Designing a minibinder against a PadR-family regulator

The target is a protein from the Terrabacteria group that contains the N-terminal domain of a PadR transcription regulator. The site considered here combines helical surface, an adjoining loop and a stretch of strand.

Target sequence: MDAQMKRGFLEICVLASLRGGDSYGYQIVKDVPDVLGLTESTLYPLLKRLEKADCLTAYSVEHNGRLRKYYRLTQEGARRIEEFLAEQADILSIYDFVKRGASQ

The binder is a helical miniprotein of 94 residues, starting from this sequence: GLEKSPEPEKKLIEAFNEFDESDKQSVKGLVEEAREKGMSKEEVVEEIKEDDDVHELFYYMMYAAYGTDEKKLFEEFADFALDVLQKEGIVKLN

A model of the two together, with the target as the first chain:
């Protein structure tokens, strides 16, 4: 899977991980499918890109004298998830064509 | 190890400068609190390991500086990073 395609799937999965409620970096890494290879070291620039695109927002909560940064899905982020899901039938059709090897 | 990136100090500082102000302050605040408590550098490294947010920021800097995120290198990296950040005037250690 090339790097640009992998980044696109990572972005959607990160947004999807926020659909059930606000989350934080460590939990996001745990929730995203392992096959995508998201790690604590690669998460920060991805989150910043999504924030700049208004797909999520960040806020901090003080807990035991320390700050924990949380991320929240925006309406724009939710819209991107729905667009991705809406393409399912087209993607499956293309995949089926490739699987048959265009053998007609 | 030591030469995984051509200029590890430069890459570390570039990564730190990419952090937003709240993340920079989380790093600075952790180190200053540890200094006020009289902690050794080794104790500061342990504080970094235990802080969920600062831990993540140090992994990002490690990847930038070393080109790897191997967990066994984290303590060595954190020690190195504290020296670099102090040299740049970003933090102050005991």
């Amino acid at each position: 899977m090339d790097a640009q395609m992998k980044r696109g799937f990572l972005e959607i999965c990160v947004l999807a991980s926020l659909r059930g409620g606000d989350s934080y970096g460590y939990q996001i890494v745990k929730d995203v499918p392992d096959v995508l290879g998201l790690t604590e070291s690669t998460l920060y620039p991805l989150l910043k890109r999504l924030e700049k695109a208004d797909c999520l927002t960040a806020y901090s909560v003080e807990h035991n004298g320390r700050l924990r940064k949380y991320y929240r899905l925006t309406q724009e982020g939710a819209r991107r998830i729905e667009e991705f899901l809406a393409e399912q039938a087209d993607i499956l059709s293309i995949y089926d064509f490739v699987k048959r090897g265009a053998s007609q | 190890g030591l030469e995984k990136s051509p200029e590890p100090e430069k890459k570390l500082i570039e990564a730190f400068n990419e952090f937003d102000e709240s993340d920079k302050q989380s790093v600075k605040g952790l180190v200053e609190e540890a200094r006020e408590k009289g902690m050794s550098k080794e104790e500061v490294v342990e504080e970094i390991k235990e802080d969920d947010d600062v831990h993540e920021l140090f992994y990002y800097m490690m990847y930038a500086a070393y080109g790897t995120d191997e967990k066994k290198l984290f303590e060595e990296f954190a020690d190195f990073a504290l020296d670099v950040l102090q040299k740049e005037g970003i933090v102050k250690l005991n």

All structures and binding outcomes here are computer predictions rather than measurements. Each candidate makes one or two swaps in the parent sequence, meaning the best design so far. At the outset, the binder cannot be placed reliably on the target.

The first candidate changes aspartate 52 to glutamate in the binder's fourth helix. Predicted affinity is about the same, and the parent sequence stays. The swap lengthens the side chain while keeping its charge, and neither version settles into a dependable binding position, so there are no contacts to compare.

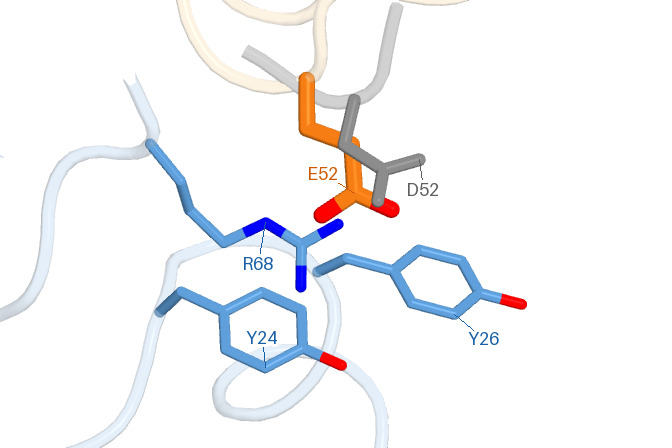
Aspartate 52 to glutamate, with the old side chain in gray, the new one in orange, and target Tyr24, Tyr26 and Arg68 in blue. In every panel, a dashed line is a polar contact in that particular model; the text goes by what most predictions agree on, which may be fewer bonds.

The next swap, in the same helix, is histidine 55 to arginine. Predicted affinity increases greatly. The binder now has a well-defined placement, in which its Arg55 forms a salt bridge with Glu40 in the target's loop. Arginine is longer than histidine and more reliably positive, which probably lets it anchor the helix to this acidic residue. The swap is carried forward.

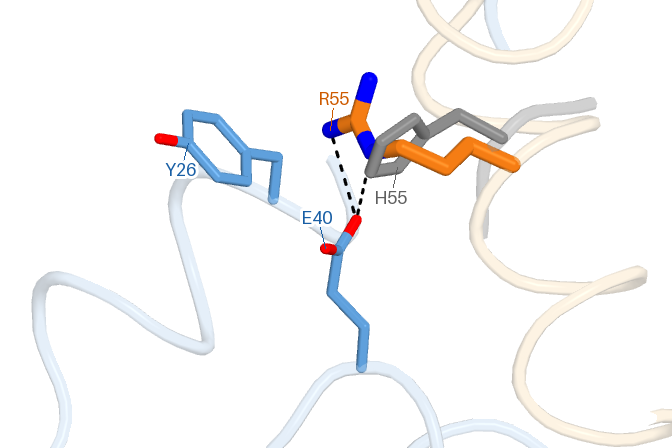
Histidine 55 to arginine, with target Tyr26 and Glu40.

Changing glutamate 50 to glutamine, in the third helix, is expected neither to help nor to hurt, and it is not kept. Binder Glu50 makes a backbone hydrogen bond to target Arg66, whereas Gln50 has no lasting contact. That bond seems to contribute little.

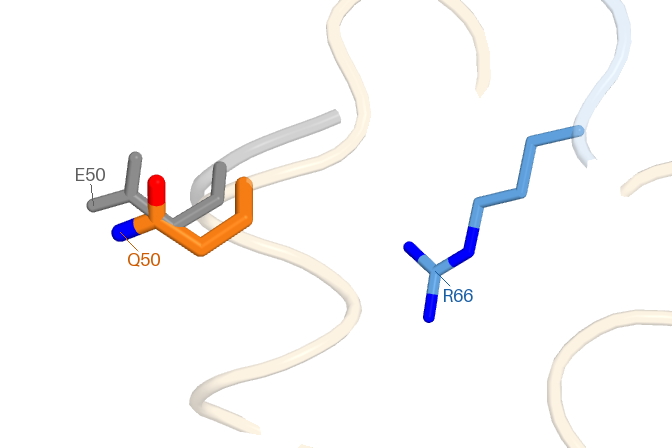
Glutamate 50 to glutamine, with target Arg66.

In the loop that follows, aspartate 51 to asparagine leaves predicted affinity roughly level, so the aspartate stays. Its salt bridge with target Arg66 fades to a glancing contact when the charge is removed. Meanwhile, binder Glu56 leaves target Leu43 for Gly25 and the backbone of Tyr26, close to the like charge of Glu40. Either the bridge is dispensable or these changes offset one another.

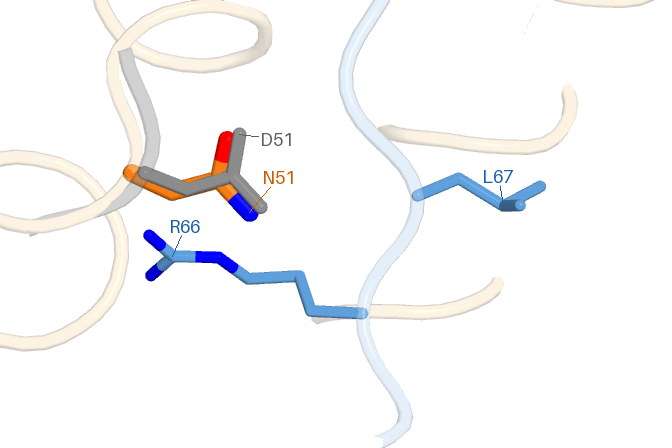
Aspartate 51 to asparagine, with target Arg66 and Leu67.

The next candidate combines serine 26 to glutamine, in the second helix, with tyrosine 59 to tryptophan, in the fourth. It is expected to be a stronger binder and becomes the parent sequence. Gln26 brushes target Leu67 and Lys69, where serine had no regular partner. Trp59 lies against target Glu40 and Ser41 as tyrosine did, and its larger ring may cover the loop better. Elsewhere, binder Glu47 gains a backbone hydrogen bond to target Arg66 and binder Tyr60 meets target Tyr44, while binder Asp52 leaves target Tyr26. The gain cannot be assigned to either swap alone.

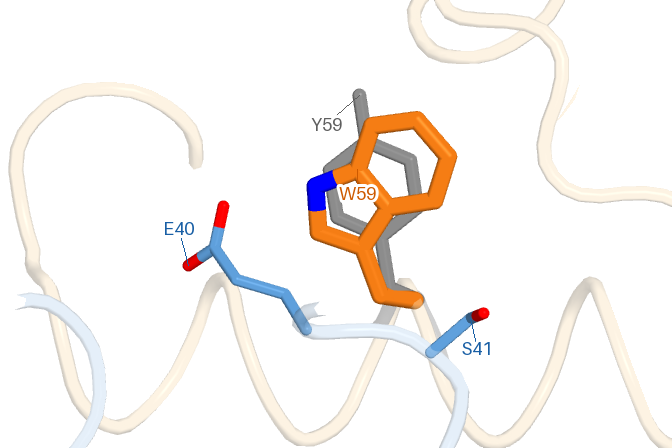
Tyrosine 59 to tryptophan, with target Glu40 and Ser41.

Leucine 30 to tryptophan, in the second helix, comes together with aspartate 51 to glutamine. Predicted affinity decreases sharply, and both are dropped. Trp30 reaches target Arg66, which leucine did not steadily touch, while binder Glu47 loses its backbone bond to that arginine. Position 51 goes from grazing target Arg66 and Leu67 to grazing only Arg66. The bulky tryptophan might disturb the packing of the binder's own helices, but the contacts do not establish which swap is responsible.

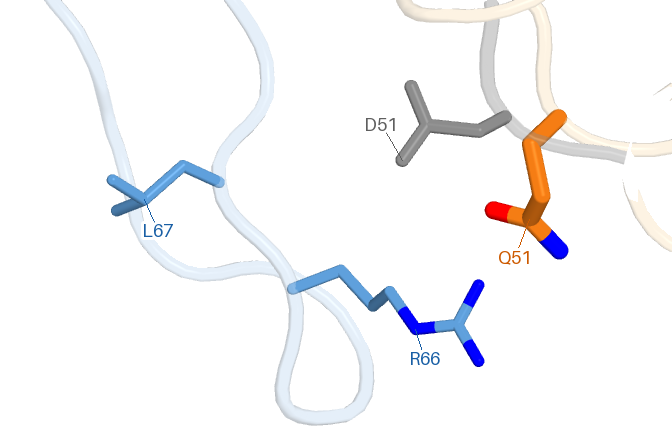
Aspartate 51 to glutamine, with target Arg66 and Leu67.

A swap of tryptophan 59 to threonine is expected to hurt a great deal, so tryptophan stays. Threonine still touches target Glu40 and Ser41, but it offers far less surface and is less suited to a helix. Hydrogen bonds from binder Asp69 to target Thr39 and from the Glu47 backbone to target Arg66 disappear, although binder Ser22 gains one to target Lys69. The likely lesson is that this loop favors a broad ring against it.

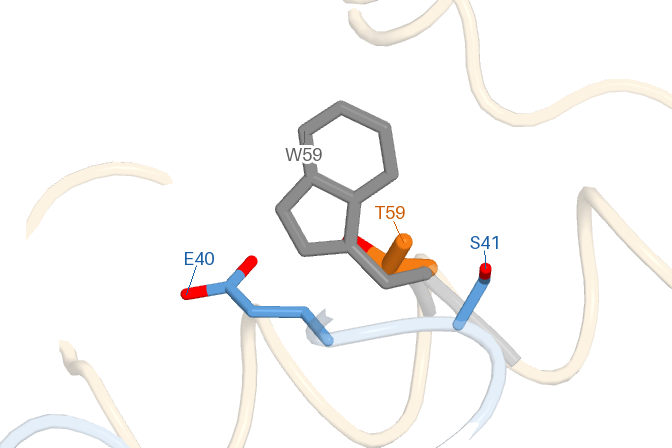
Tryptophan 59 to threonine, with target Glu40 and Ser41.

With glutamate 47 to aspartate, in the third helix, predicted affinity hardly moves and the parent sequence is retained. The shorter acid keeps the salt bridge with target Arg66 but loses the backbone hydrogen bond. This suggests that losing that bond does not by itself explain the two preceding results.

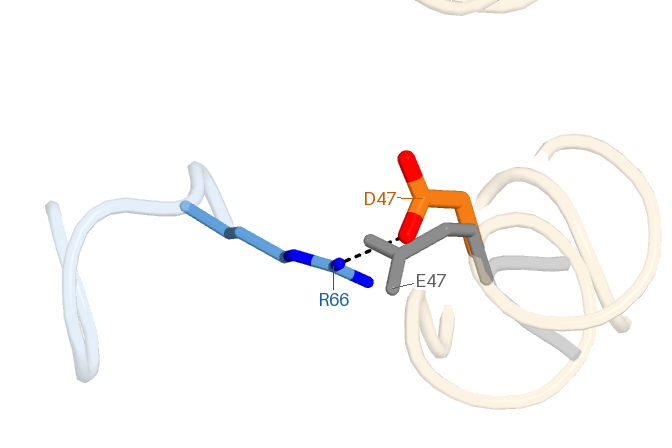
Glutamate 47 to aspartate, with target Arg66.

Next comes a charge reversal, glutamate 50 to lysine. The candidate is expected to bind about as well as the parent sequence and is set aside. In this parent, Glu50 only skims target Arg66, and Lys50 makes no persistent contact. A position at the rim can probably turn either charge toward solvent.

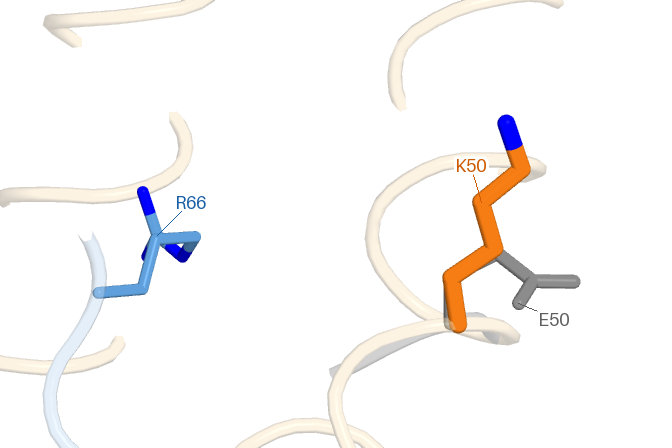
Glutamate 50 to lysine, with target Arg66.

Another reversal, aspartate 20 to lysine in the loop before the second helix, makes little difference to predicted affinity and is not adopted. The backbone hydrogen bond to target Tyr44 survives, while the salt bridge switches from target Lys48 to Glu51. Lys20 also sits near the like charge of target Lys69, and target Lys48 trades its bridge with binder Asp23 for a backbone bond from binder Glu18. Because this patch carries both charges, it appears able to partner either an acid or a base.

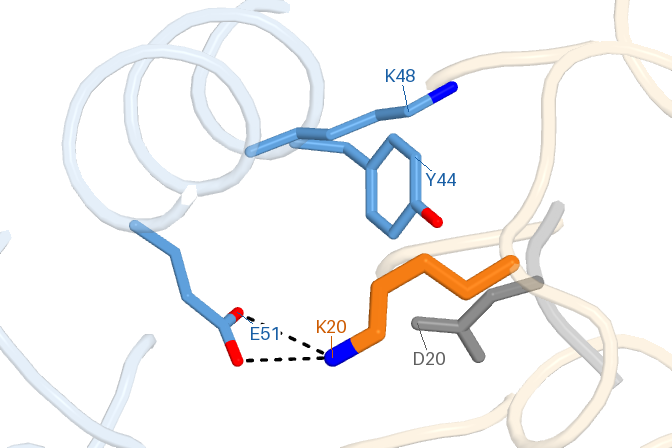
Aspartate 20 to lysine, with target Tyr44, Lys48 and Glu51.

The following candidate pairs aspartate 20 to asparagine with glutamate 50 to lysine. It is expected to be a much weaker binder, and neither swap is kept. Asn20 retains the backbone bond to target Tyr44 but cannot form the salt bridge with Lys48, and Lys50 again gives up a faint contact with target Arg66. Since Lys50 alone makes little difference, suspicion falls on Asn20 or on the combination. One reading fits all three residues at position 20: aspartate and lysine each find a charged partner, whereas neutral asparagine cannot pair in that way.

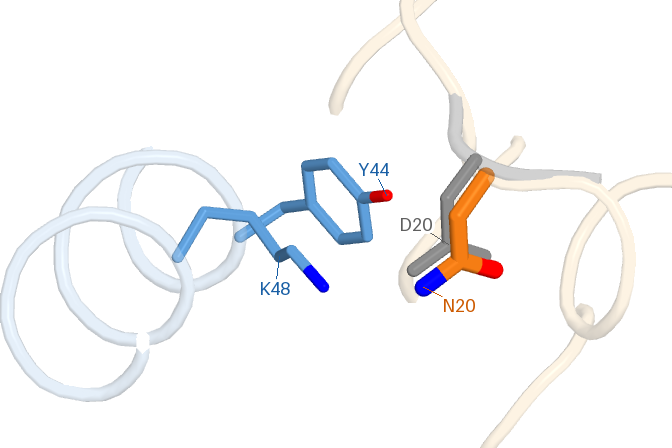
Aspartate 20 to asparagine, with target Tyr44 and Lys48.

Back in the fourth helix, glutamate 56 to methionine is expected to help, and it enters the parent sequence. Glutamate rests only against target Leu43, while methionine nestles among Leu43, Tyr44 and Leu47. A flexible nonpolar chain plausibly fills this hydrophobic patch without the cost of burying a charge. Binder Ser22 also gains a hydrogen bond to target Lys69 and binder Asp52 meets target Tyr24, while binder Glu47 loses its backbone bond.

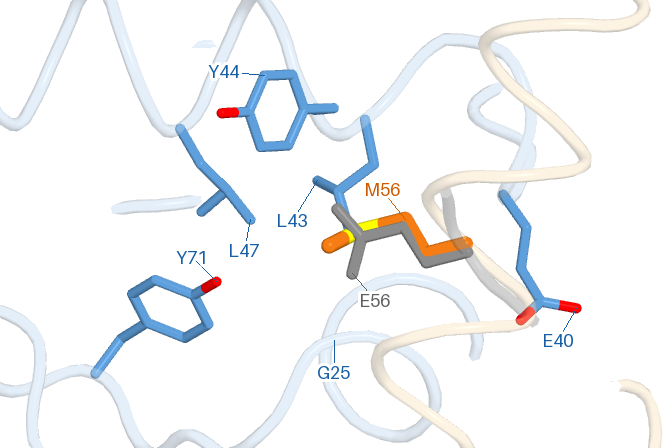
Glutamate 56 to methionine, with target Gly25, Glu40, Leu43, Tyr44, Leu47 and Tyr71.

When glutamine 26 to tryptophan accompanies methionine 56 to asparagine, predicted affinity decreases steeply, and the parent sequence stands. Trp26 spreads over target Ser60, Leu67, Arg68 and Lys69, well beyond the light touch of glutamine. Asn56, however, loses methionine's packing and only grazes target Glu40 and Leu43. Binder Arg55 also lies less closely against target Glu40, although binder Trp59 gains a hydrogen bond there. Vacating the hydrophobic patch is a plausible cause, but Trp26 may contribute as well.

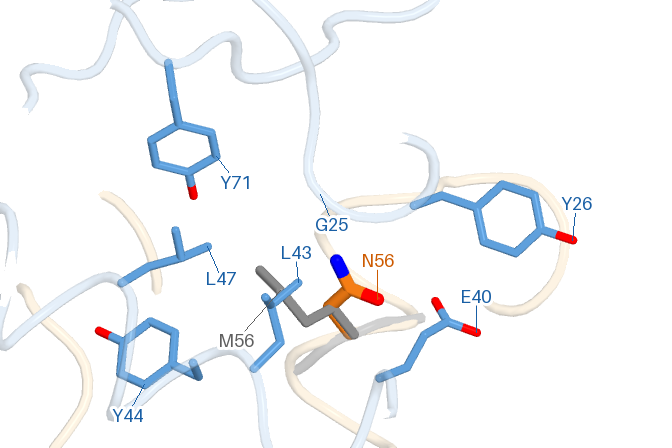
Methionine 56 to asparagine, with target residues including Glu40, Leu43, Tyr44 and Leu47.

The single swap of methionine 56 to histidine is expected to give a weaker binder, so methionine remains. Histidine contacts target Glu40, Leu43 and Tyr44 but misses Leu47, and binder Asp52 parts from target Tyr24. A rigid, more polar ring probably fits the leucine surface less well than methionine does.

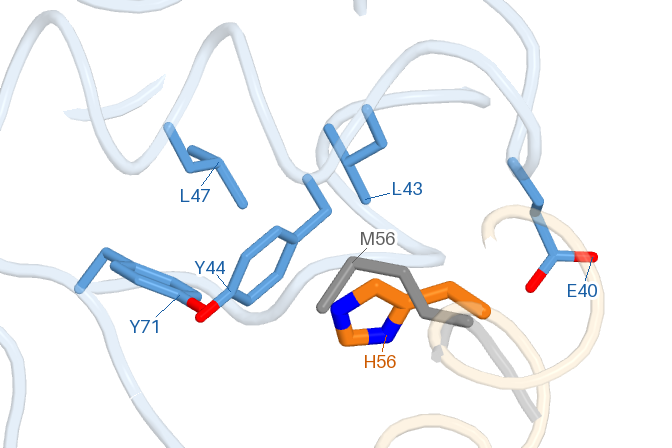
Methionine 56 to histidine, with target Glu40, Leu43, Tyr44, Leu47 and Tyr71.

Changing phenylalanine 19 to methionine, in the loop before the second helix, leaves predicted affinity essentially unchanged, and the swap is not carried forward. Both side chains lean on target Tyr44, so this contact does not appear to require an aromatic ring.

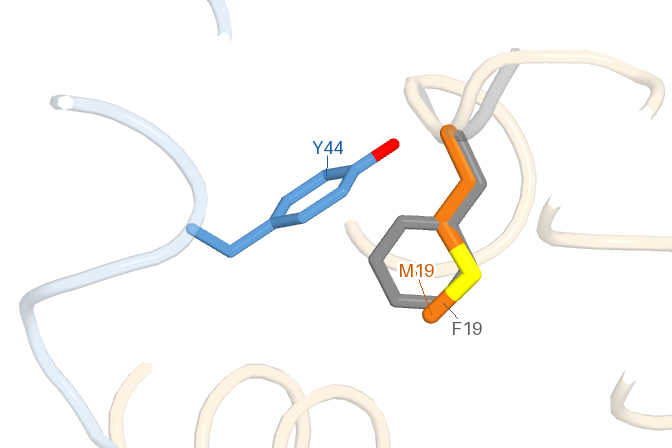
Phenylalanine 19 to methionine, with target Tyr44.

Another candidate joins aspartate 23 to tyrosine, in the second helix, with tyrosine 60 to serine, in the fourth. Predicted affinity holds about steady, and the parent sequence is kept. Asp23 bridges to target Lys48 and Lys69 and hydrogen bonds to Tyr44. Tyr23 gives up those bonds, but lies against target Tyr44 and Lys69 and hydrogen bonds to Tyr71. Ser60 makes only faint contacts where tyrosine covered target Tyr44 and Pro45. Nearby, binder Glu18 and Asp20 gain hydrogen bonds, while Asp20 loses its salt bridge and Met56 slips off target Leu47. Gains and losses may cancel, so neither swap can be called harmless alone.

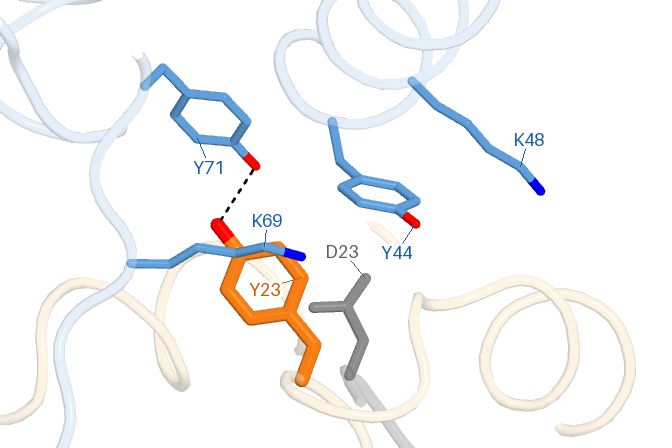
Aspartate 23 to tyrosine, with target Tyr44, Lys48, Lys69 and Tyr71.

The best design overall carries serine 26 to glutamine, histidine 55 to arginine, glutamate 56 to methionine and tyrosine 59 to tryptophan. Its interface is modelled with confidence, and it is expected to be a far stronger binder than the starting design.

Its sequence is: GLEKSPEPEKKLIEAFNEFDESDKQQVKGLVEEAREKGMSKEEVVEEIKEDDDVRMLFWYMMYAAYGTDEKKLFEEFADFALDVLQKEGIVKLN

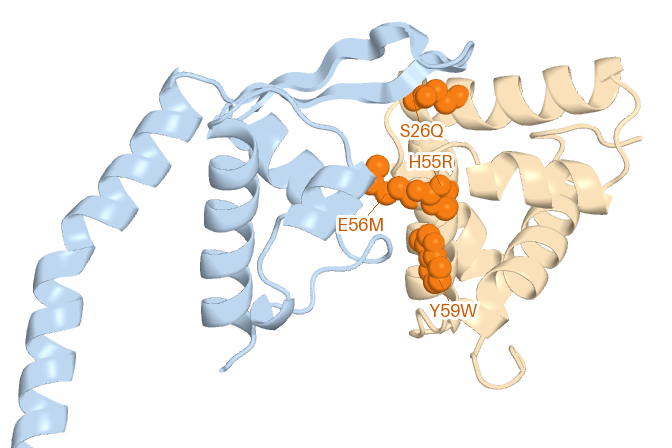
The whole final complex, with the target in pale blue, the binder in pale orange and the side chains that differ from the start as orange spheres.

Against this target, the predictions favor an interface built on the binder's fourth helix. That means arginine at 55 to pair with target Glu40, a flexible hydrophobic chain at 56 for target Leu43, Tyr44 and Leu47, and a large aromatic at 59 over target Glu40 and Ser41. Binder Phe19, Asp23, Leu57 and Tyr60 surround target Tyr44, and position 20 seems to need a charge, of either sign, to pair with target Lys48 or Glu51. The binder's acids at 47, 50 and 51, near target Arg66, tolerate the single swaps tried. The predictions disfavor polar or charged residues at 56 and a small residue at 59. With less certainty, because the swaps come in pairs, they also caution against a neutral residue at 20, tryptophan at 26, and tryptophan at 30 together with glutamine at 51.